The target was an ArsR family transcriptional regulator from Oceanospirillales.

Target sequence: MTPVELMKLLADETRLTSVIAMKSGPRCVCDLMEILQLSQPKVSRHLAILREAGLVETERRGQWVYYSLVPQLPAWVDQTINALAPVVIESVMESTPGITITPGESSACC

Starting minibinder: STKEDLKEGLKDILKLAAKNPKFAKIILQAFINALKQVGVPEKDIKEVEKEFEKKFEKIKKKS

The two are predicted to dock like this:
């Protein structure tokens, strides 16, 4: 993966917010729908793009599918995501009051 | 070429600059740091910075 390829993925508010939300742990589609304020088809489309690019993977937990960041991403990729996190968190709080991207939060999904 | 690839990455960042200038600046900083980490020559990074600053100033003056 190159920096240009990563920027094509992350220079989209929906995809960037999804990635930041997954920094704290796996997320199901319902979590991401609530955070992004988007329908399931729109969220699933963006998740498919991230998965195809190798940034995100899936894990089945019972009847639900959870999305998470690939665990062995290059250090510069991880550093890039970490640098973007504060601005994304602030933006989510401003546009959707009462919604936060909290660490380790994984409630019963769908 | 490599320079054209860098300009493609910048194009996506500039699209964000029209909608959210603060966000675009931070993403640019992340892009530049990533380019340094993978060993892109400093002269190419400076060209990206110059191109962004030129176009960002146009956007800022319109707002």
């Amino acid at each position: 993966m190159t920096p240009v390829e990563l920027m094509k993925l992350l220079a989209d508010e929906t995809r960037l917010t999804s990635v930041i939300a997954m920094k704290s742990g796996p997320r199901c589609v319902c979590d991401l729908m609530e955070i992004l304020q988007l329908s399931q088809p729109k969220v699933s489309r963006h998740l498919a793009i991230l998965r195809e690019a190798g940034l995100v993977e899936t894990e089945r937990r019972g009847q639900w599918v959870y999305y998470s960041l690939v665990p062995q991403l290059p250090a510069w990729v991880d550093q890039t995501i970490n640098a973007l996190a504060p601005v994304v968190i602030e933006s989510v709080m401003e546009s959707t009051p009462g919604i936060t991207i909290t660490p380790g939060e994984s409630s019963a999904c769908c | 070429s490599t320079k054209e690839d860098l300009k493609e990455g910048l194009k996506d960042i500039l699209k964000l600059a029209a909608k959210n200038p603060k966000f675009a600046k931070i993403i640019l900083q992340a892009f530049i740091n990533a380019l340094k980490q993978v060993g892109v020559p400093e002269k190419d990074i400076k060209e990206v910075e110059k191109e962004f600053e030129k176009k960002f100033e146009k956007i800022k003056k319109k707002s």

All structures and binding effects described here were computed, and none was measured.

The first round changed the binder's aspartate 12 to tryptophan and phenylalanine 31 to isoleucine. Asp12, in the first helix, had grazed the target's Lys8 and Ala11, while Phe31, in the second, had packed against its Pro3, Val4 and Met7. Predicted target engagement fell relative to the starting design. No reliable pose emerged, and either the added bulk or the missing ring could have been responsible.

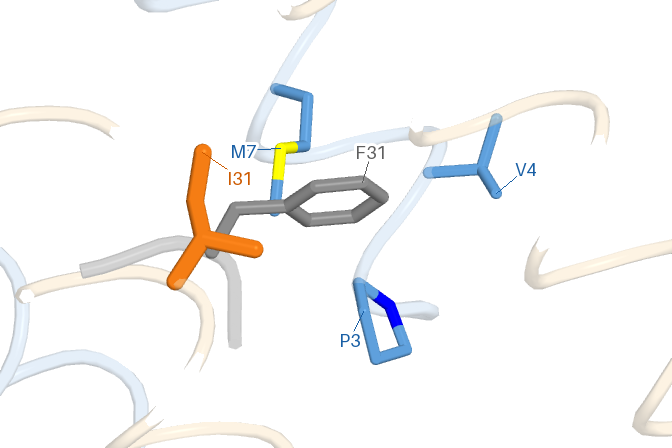
Phenylalanine 31 to isoleucine beside target Pro3, Val4 and Met7, with the old side chain gray, the new one orange and target residues blue. The close-ups each come from a single predicted structure, whose polar contacts are dashed; the discussion ignores those that don't recur across predictions.

The second round combined phenylalanine 31 to leucine with alanine 34 to glutamine, where Ala34 had rested on the target's Pro3 and Trp76. These edits impaired predicted binding. The binder could not be placed with confidence, perhaps because leucine covered less of the nonpolar surface, or because glutamine brought a polar group onto it.

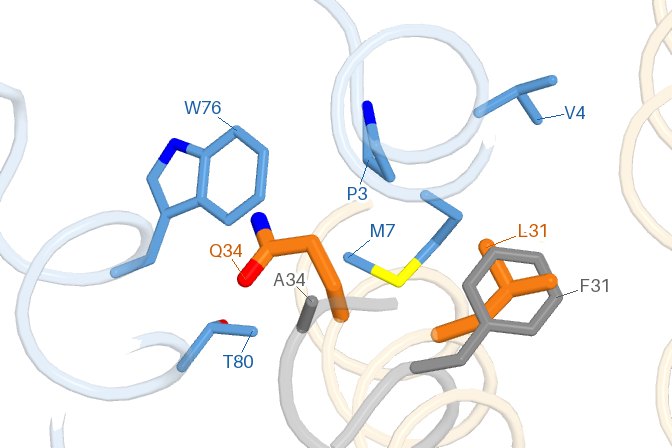
Phenylalanine 31 to leucine and alanine 34 to glutamine, with target Pro3, Val4, Met7, Trp76 and Thr80.

Next came leucine 6 to aspartate, at a first-helix position that only brushed the target's Val4. The binder was expected to grip about as tightly as before, and the edit was not kept. Aspartate made the same glancing contact, suggesting a position too peripheral for its chemistry to matter much.

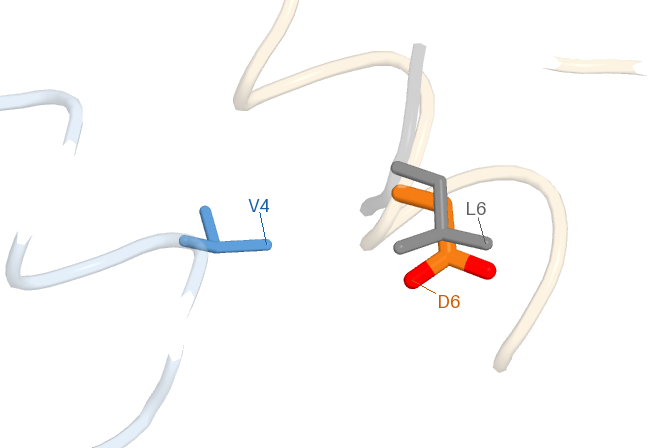
Leucine 6 to aspartate beside target Val4.

Round four made a single edit, alanine 34 to glutamate, against the target's Pro3 and Trp76. This variant was predicted to bind far more loosely, and it had no dependable pose. A carboxylate is costly to strip of water, and those nonpolar rings probably offered it neither room nor a compensating charge.

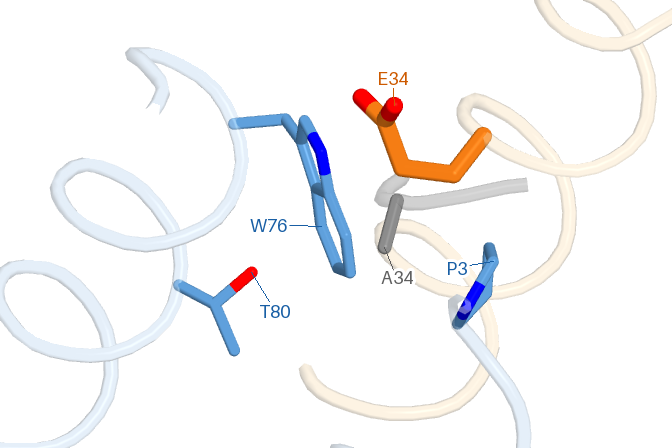
Alanine 34 to glutamate, with target Pro3, Trp76 and Thr80.

Round five paired alanine 34 to glutamate with leucine 35 to glutamine, whose leucine had also leaned on the target's Pro3. Computed affinity declined sharply from the starting design. The pose was again unresolved, and since glutamate alone had done similar damage, little could be inferred about position 35.

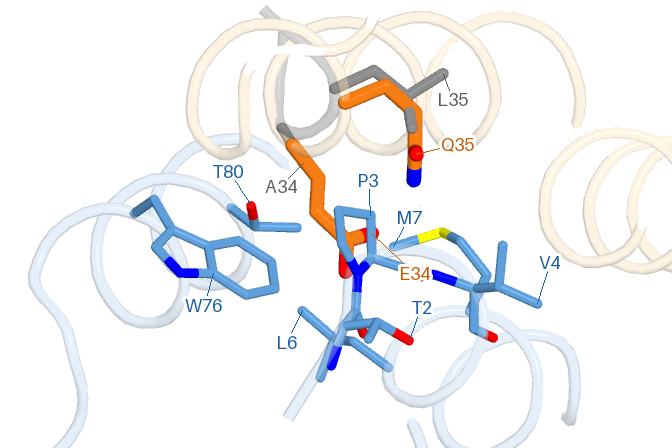
Alanine 34 to glutamate and leucine 35 to glutamine, laid onto the earlier pose, with target residues including Pro3, Met7 and Trp76.

In round six, phenylalanine 31 to leucine accompanied alanine 34 to glutamate, altering neighbors that had shared the target's Pro3. Modelled engagement was greatly reduced. No credible pose was found, so a smaller residue one helical turn away had evidently not made the glutamate acceptable.

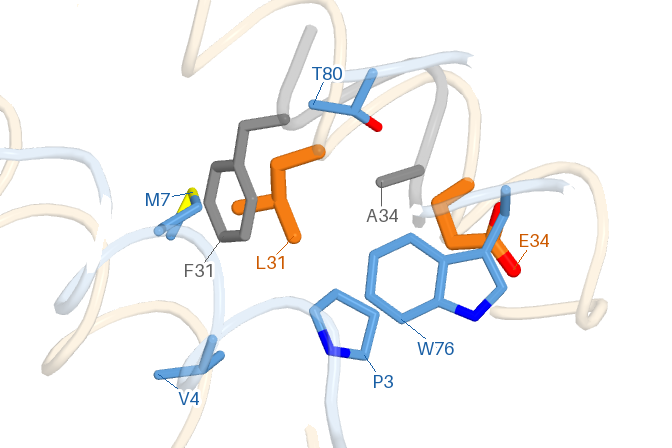
Phenylalanine 31 to leucine and alanine 34 to glutamate, with target Pro3, Val4, Met7, Trp76 and Thr80.

Round seven changed glycine 9 to phenylalanine and phenylalanine 31 to valine; both original residues had met the target's Val4, the glycine only faintly. The pair weakened predicted binding. The pose was uncertain, but a ring added to the first helix apparently did not make up for the one removed from the second.

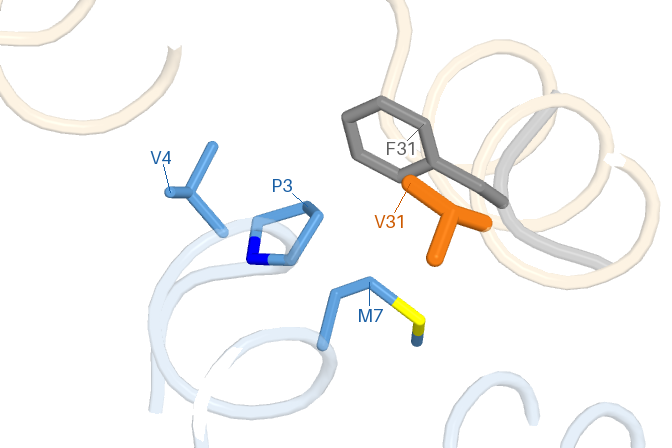
Phenylalanine 31 to valine, with target Pro3, Val4 and Met7.

Round eight introduced aspartate 12 to alanine and lysine 25 to glutamine. Asp12 had skimmed the target's Lys8 and Ala11, and Lys25, in the second helix, had made no lasting contact. The binder was now expected to grip far more tightly, and it became the current lead, carrying both edits forward.

Ala12 packed against the target's Met7 and Lys8, while Gln25 stayed clear of the target. In the binder's loop, Lys22 gained a salt bridge to target Glu94, and Phe23 exchanged target Glu13 and Leu16 for Glu90. A small, uncharged, helix-favoring residue at position 12 plausibly let the helices sit closer, although neither edit was tested alone.

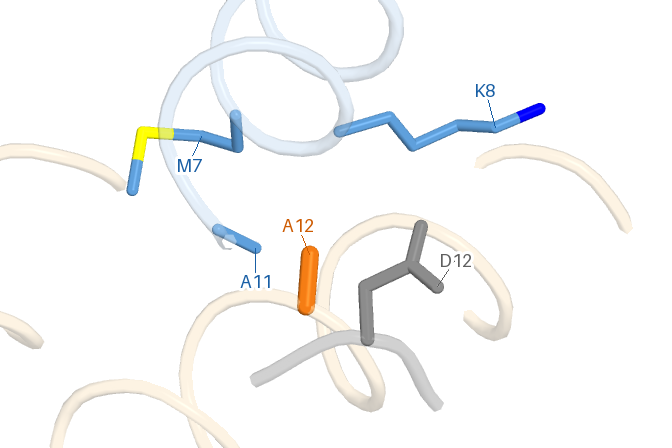
Aspartate 12 to alanine, with target Met7, Lys8 and Ala11.

Round nine made alanine 12 to valine and alanine 34 to valine. The former had touched the target's Met7 and Lys8, the latter its Pro3 and Trp76. The variant was predicted to bind much more loosely than the current lead. The valines retained those partners, and Val34 also reached target Thr80, but the pose shifted. The binder's Lys22 lost its salt bridges to target Glu90 and Glu94, and its Phe23 left target Val87. Branching close to the backbone may have been too bulky at one or both sites.

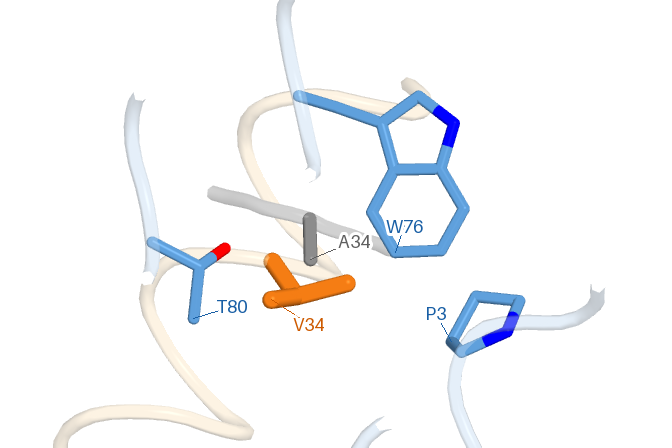
Alanine 34 to valine, with target Pro3, Trp76 and Thr80.

Round ten changed isoleucine 13 to lysine and lysine 19 to valine. Ile13 had packed on the target's Met7, and Lys19 had formed a salt bridge with its Glu13. Computed affinity dropped steeply. The binder took a different pose, with Lys13 hydrogen bonded to the backbone of target Val92 and Thr96, and Val19 making no stable contact. Removing a nonpolar contact and a charge pair together probably undermined the original arrangement.

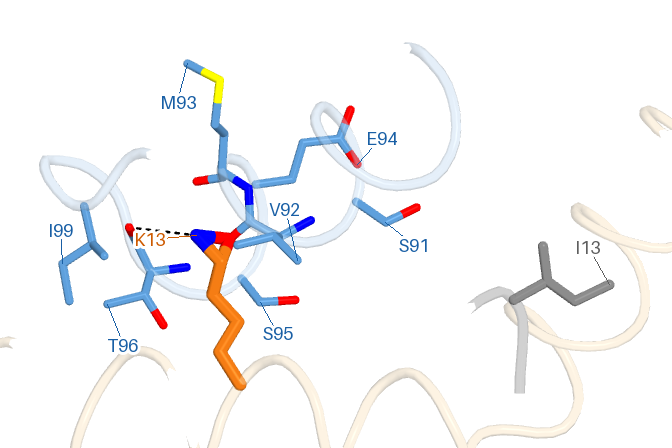
Isoleucine 13 to lysine, with the old binder laid onto the new pose near target Val92, Met93, Ser95 and Thr96.

Round eleven tested isoleucine 27 to valine, in the second helix, where the isoleucine lightly touched the target's Leu84. Predicted engagement was lower than for the current lead. Val27 only grazed target Met7, Leu16 and Leu84, while the binder's Ala12 came off Met7 and its Phe23 traded target Glu90 for Leu16. The extra carbon of isoleucine may have supported the surrounding packing.

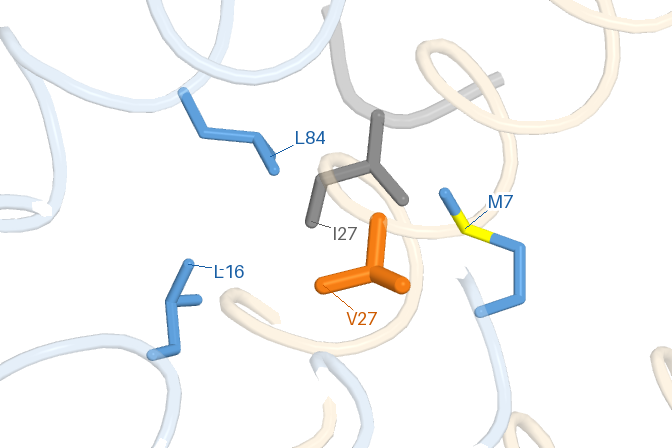
Isoleucine 27 to valine, with target Met7, Leu16 and Leu84.

Round twelve joined isoleucine 27 to valine, beside the target's Leu84, with alanine 34 to methionine, over its Pro3 and Trp76. The combination impaired modelled binding. Met34 reached further, to target Leu6, Met7 and Thr80, but the binder's Val38 lost target Trp76 and its Lys22 lost target Glu94. Valine alone had caused a comparable setback, so methionine's wider contacts brought no evident benefit.

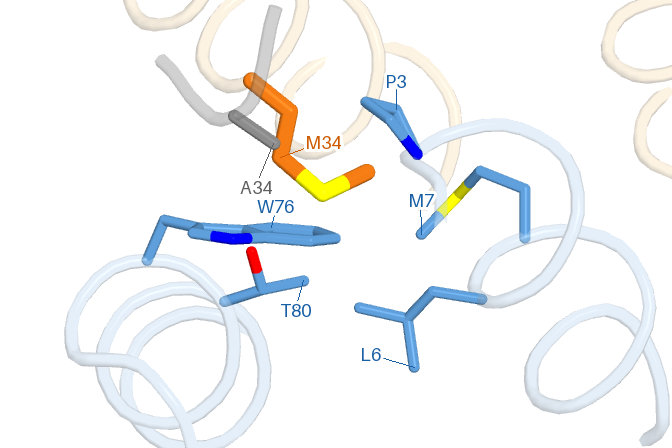
Alanine 34 to methionine, with target Pro3, Leu6, Met7, Trp76 and Thr80.

Round thirteen changed valine 38 to tyrosine at the end of the second helix, where valine had met the target's Pro3 and Trp76. With this edit the binder was expected to grip more tightly, and it became the current lead. Tyr38 kept those contacts and extended to target Thr2, suggesting room at this edge for a broad ring. The binder's Asn20 gained a hydrogen bond to target Glu13, and its Phe23 and Ile27 gained target Pro86 and Val87, respectively. The contact from binder Ala12 to target Met7 lapsed, as did the salt bridge to target Glu94.

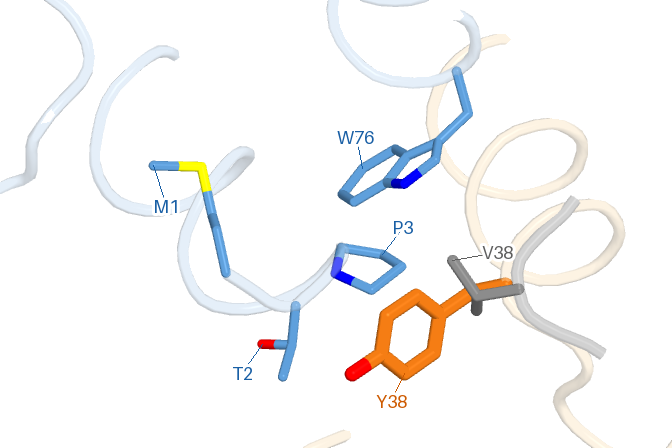
Valine 38 to tyrosine, with target Met1, Thr2, Pro3 and Trp76.

Round fourteen made asparagine 20 to histidine and phenylalanine 31 to tyrosine. Asn20, in the loop, had hydrogen bonded to the target's Glu13 and touched its Val87; Phe31 still lay on target Pro3, Val4 and Met7. The variant was predicted to bind much like the current lead and was not adopted. His20 preserved the hydrogen bond, and Tyr31 kept Pro3 and Met7 while losing Val4. Each replacement seemed to retain the essential chemistry, a hydrogen bond donor and an aromatic ring.

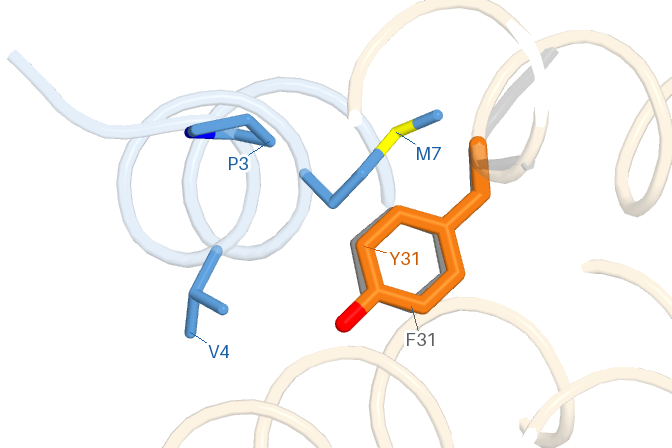
Phenylalanine 31 to tyrosine, with target Pro3, Val4 and Met7.

Round fifteen combined alanine 30 to serine with phenylalanine 31 to valine. Ala30 had packed against the target's Leu84, next to the ring covering its Pro3, Val4 and Met7. Computed affinity declined greatly. No trustworthy pose remained, possibly because a hydroxyl now faced a leucine while valine left the adjoining patch underfilled.

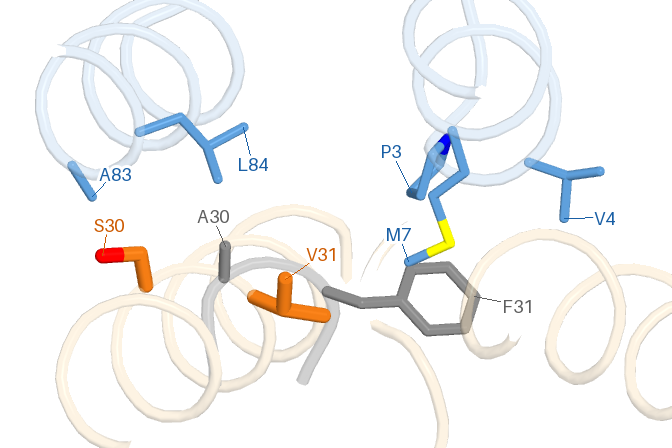
Phenylalanine 31 to valine and alanine 30 to serine, with target Pro3, Val4, Met7, Ala83 and Leu84.

Round sixteen changed tyrosine 38 to valine and phenylalanine 56 to leucine. Tyr38 had covered the target's Thr2, Pro3 and Trp76, whereas Phe56, in the third helix, had no persistent target contact. Predicted engagement was comparable to that of the current lead, which was retained. Val38 gave up Thr2, the binder's Gln37 lost a hydrogen bond to target Gln79, and Leu56 stayed off the interface. The contacts did not explain the tie: either tyrosine's advantage was less secure than it had seemed, or Leu56 compensated indirectly.

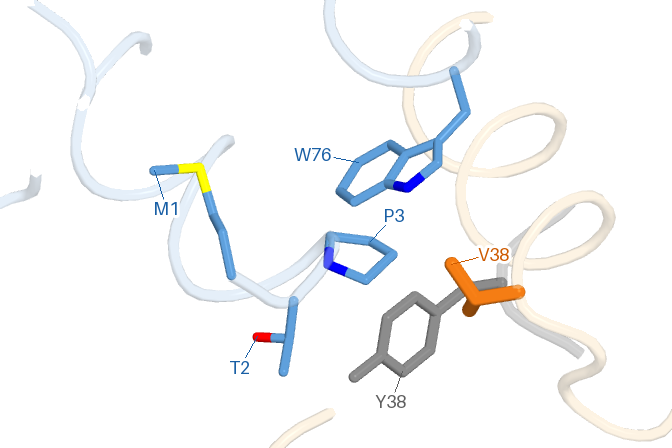
Tyrosine 38 to valine, with target Met1, Thr2, Pro3 and Trp76.

Round seventeen tested glutamine 37 to leucine, where glutamine had packed on the target's Trp76 and hydrogen bonded to its Gln79. The edit severely impaired predicted binding. Leu37 touched both residues but could not form the hydrogen bond. Further away, the binder's Ile13, Asn20 and Lys22 lost target Met7, Val87 and Glu90, respectively. Because the hydrogen bond had also vanished in round sixteen without a net cost, this wider rearrangement was probably part of the explanation.

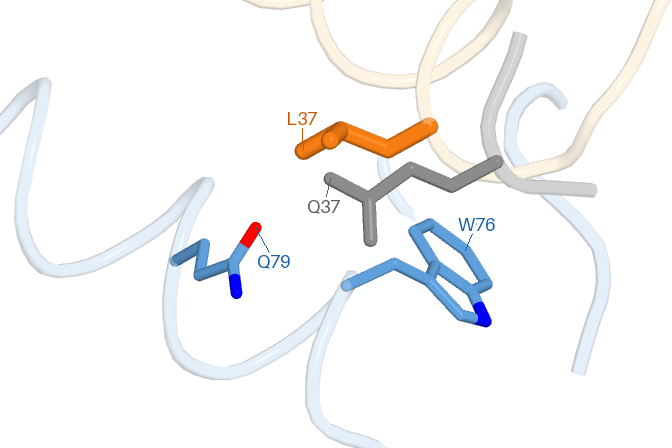
Glutamine 37 to leucine, with target Trp76 and Gln79.

The best design was the lead from round thirteen, carrying aspartate 12 to alanine, lysine 25 to glutamine and valine 38 to tyrosine. It had a confidently modelled interface and was predicted to bind far better than the starting design.

Final minibinder: STKEDLKEGLKAILKLAAKNPKFAQIILQAFINALKQYGVPEKDIKEVEKEFEKKFEKIKKKS

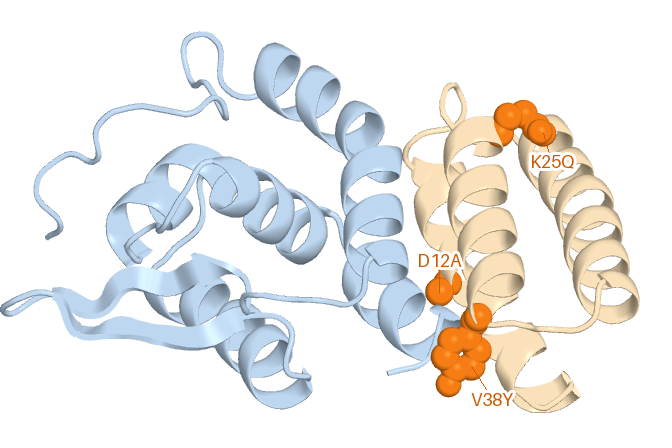
The final complex, with the target pale blue, the binder pale orange and the side chains that differ from the start as orange spheres.

The predictions favored a closely fitted, largely nonpolar face against the target's Pro3, Val4, Met7, Trp76, Leu84 and Val87. On the binder, this meant an aromatic ring at 31, small alanines at 12, 30 and 34, isoleucine at 27 and, less certainly, tyrosine at 38, with Ile13, Leu16, Phe23 and Leu35 completing the surface. At the margins, the favored designs kept glutamine at 37 beside target Gln79, a hydrogen bond donor at 20 for target Glu13, and Lys22 opposite target Glu90.

The clearest edits to avoid, each tested alone, were glutamate at 34, leucine at 37 and valine at 27. The predictions also disfavored aliphatic residues at 31 and added bulk at 12, although these were seen only alongside other edits. Throughout, preserving the fit of the whole face appeared to matter more than extending the reach of any one side chain.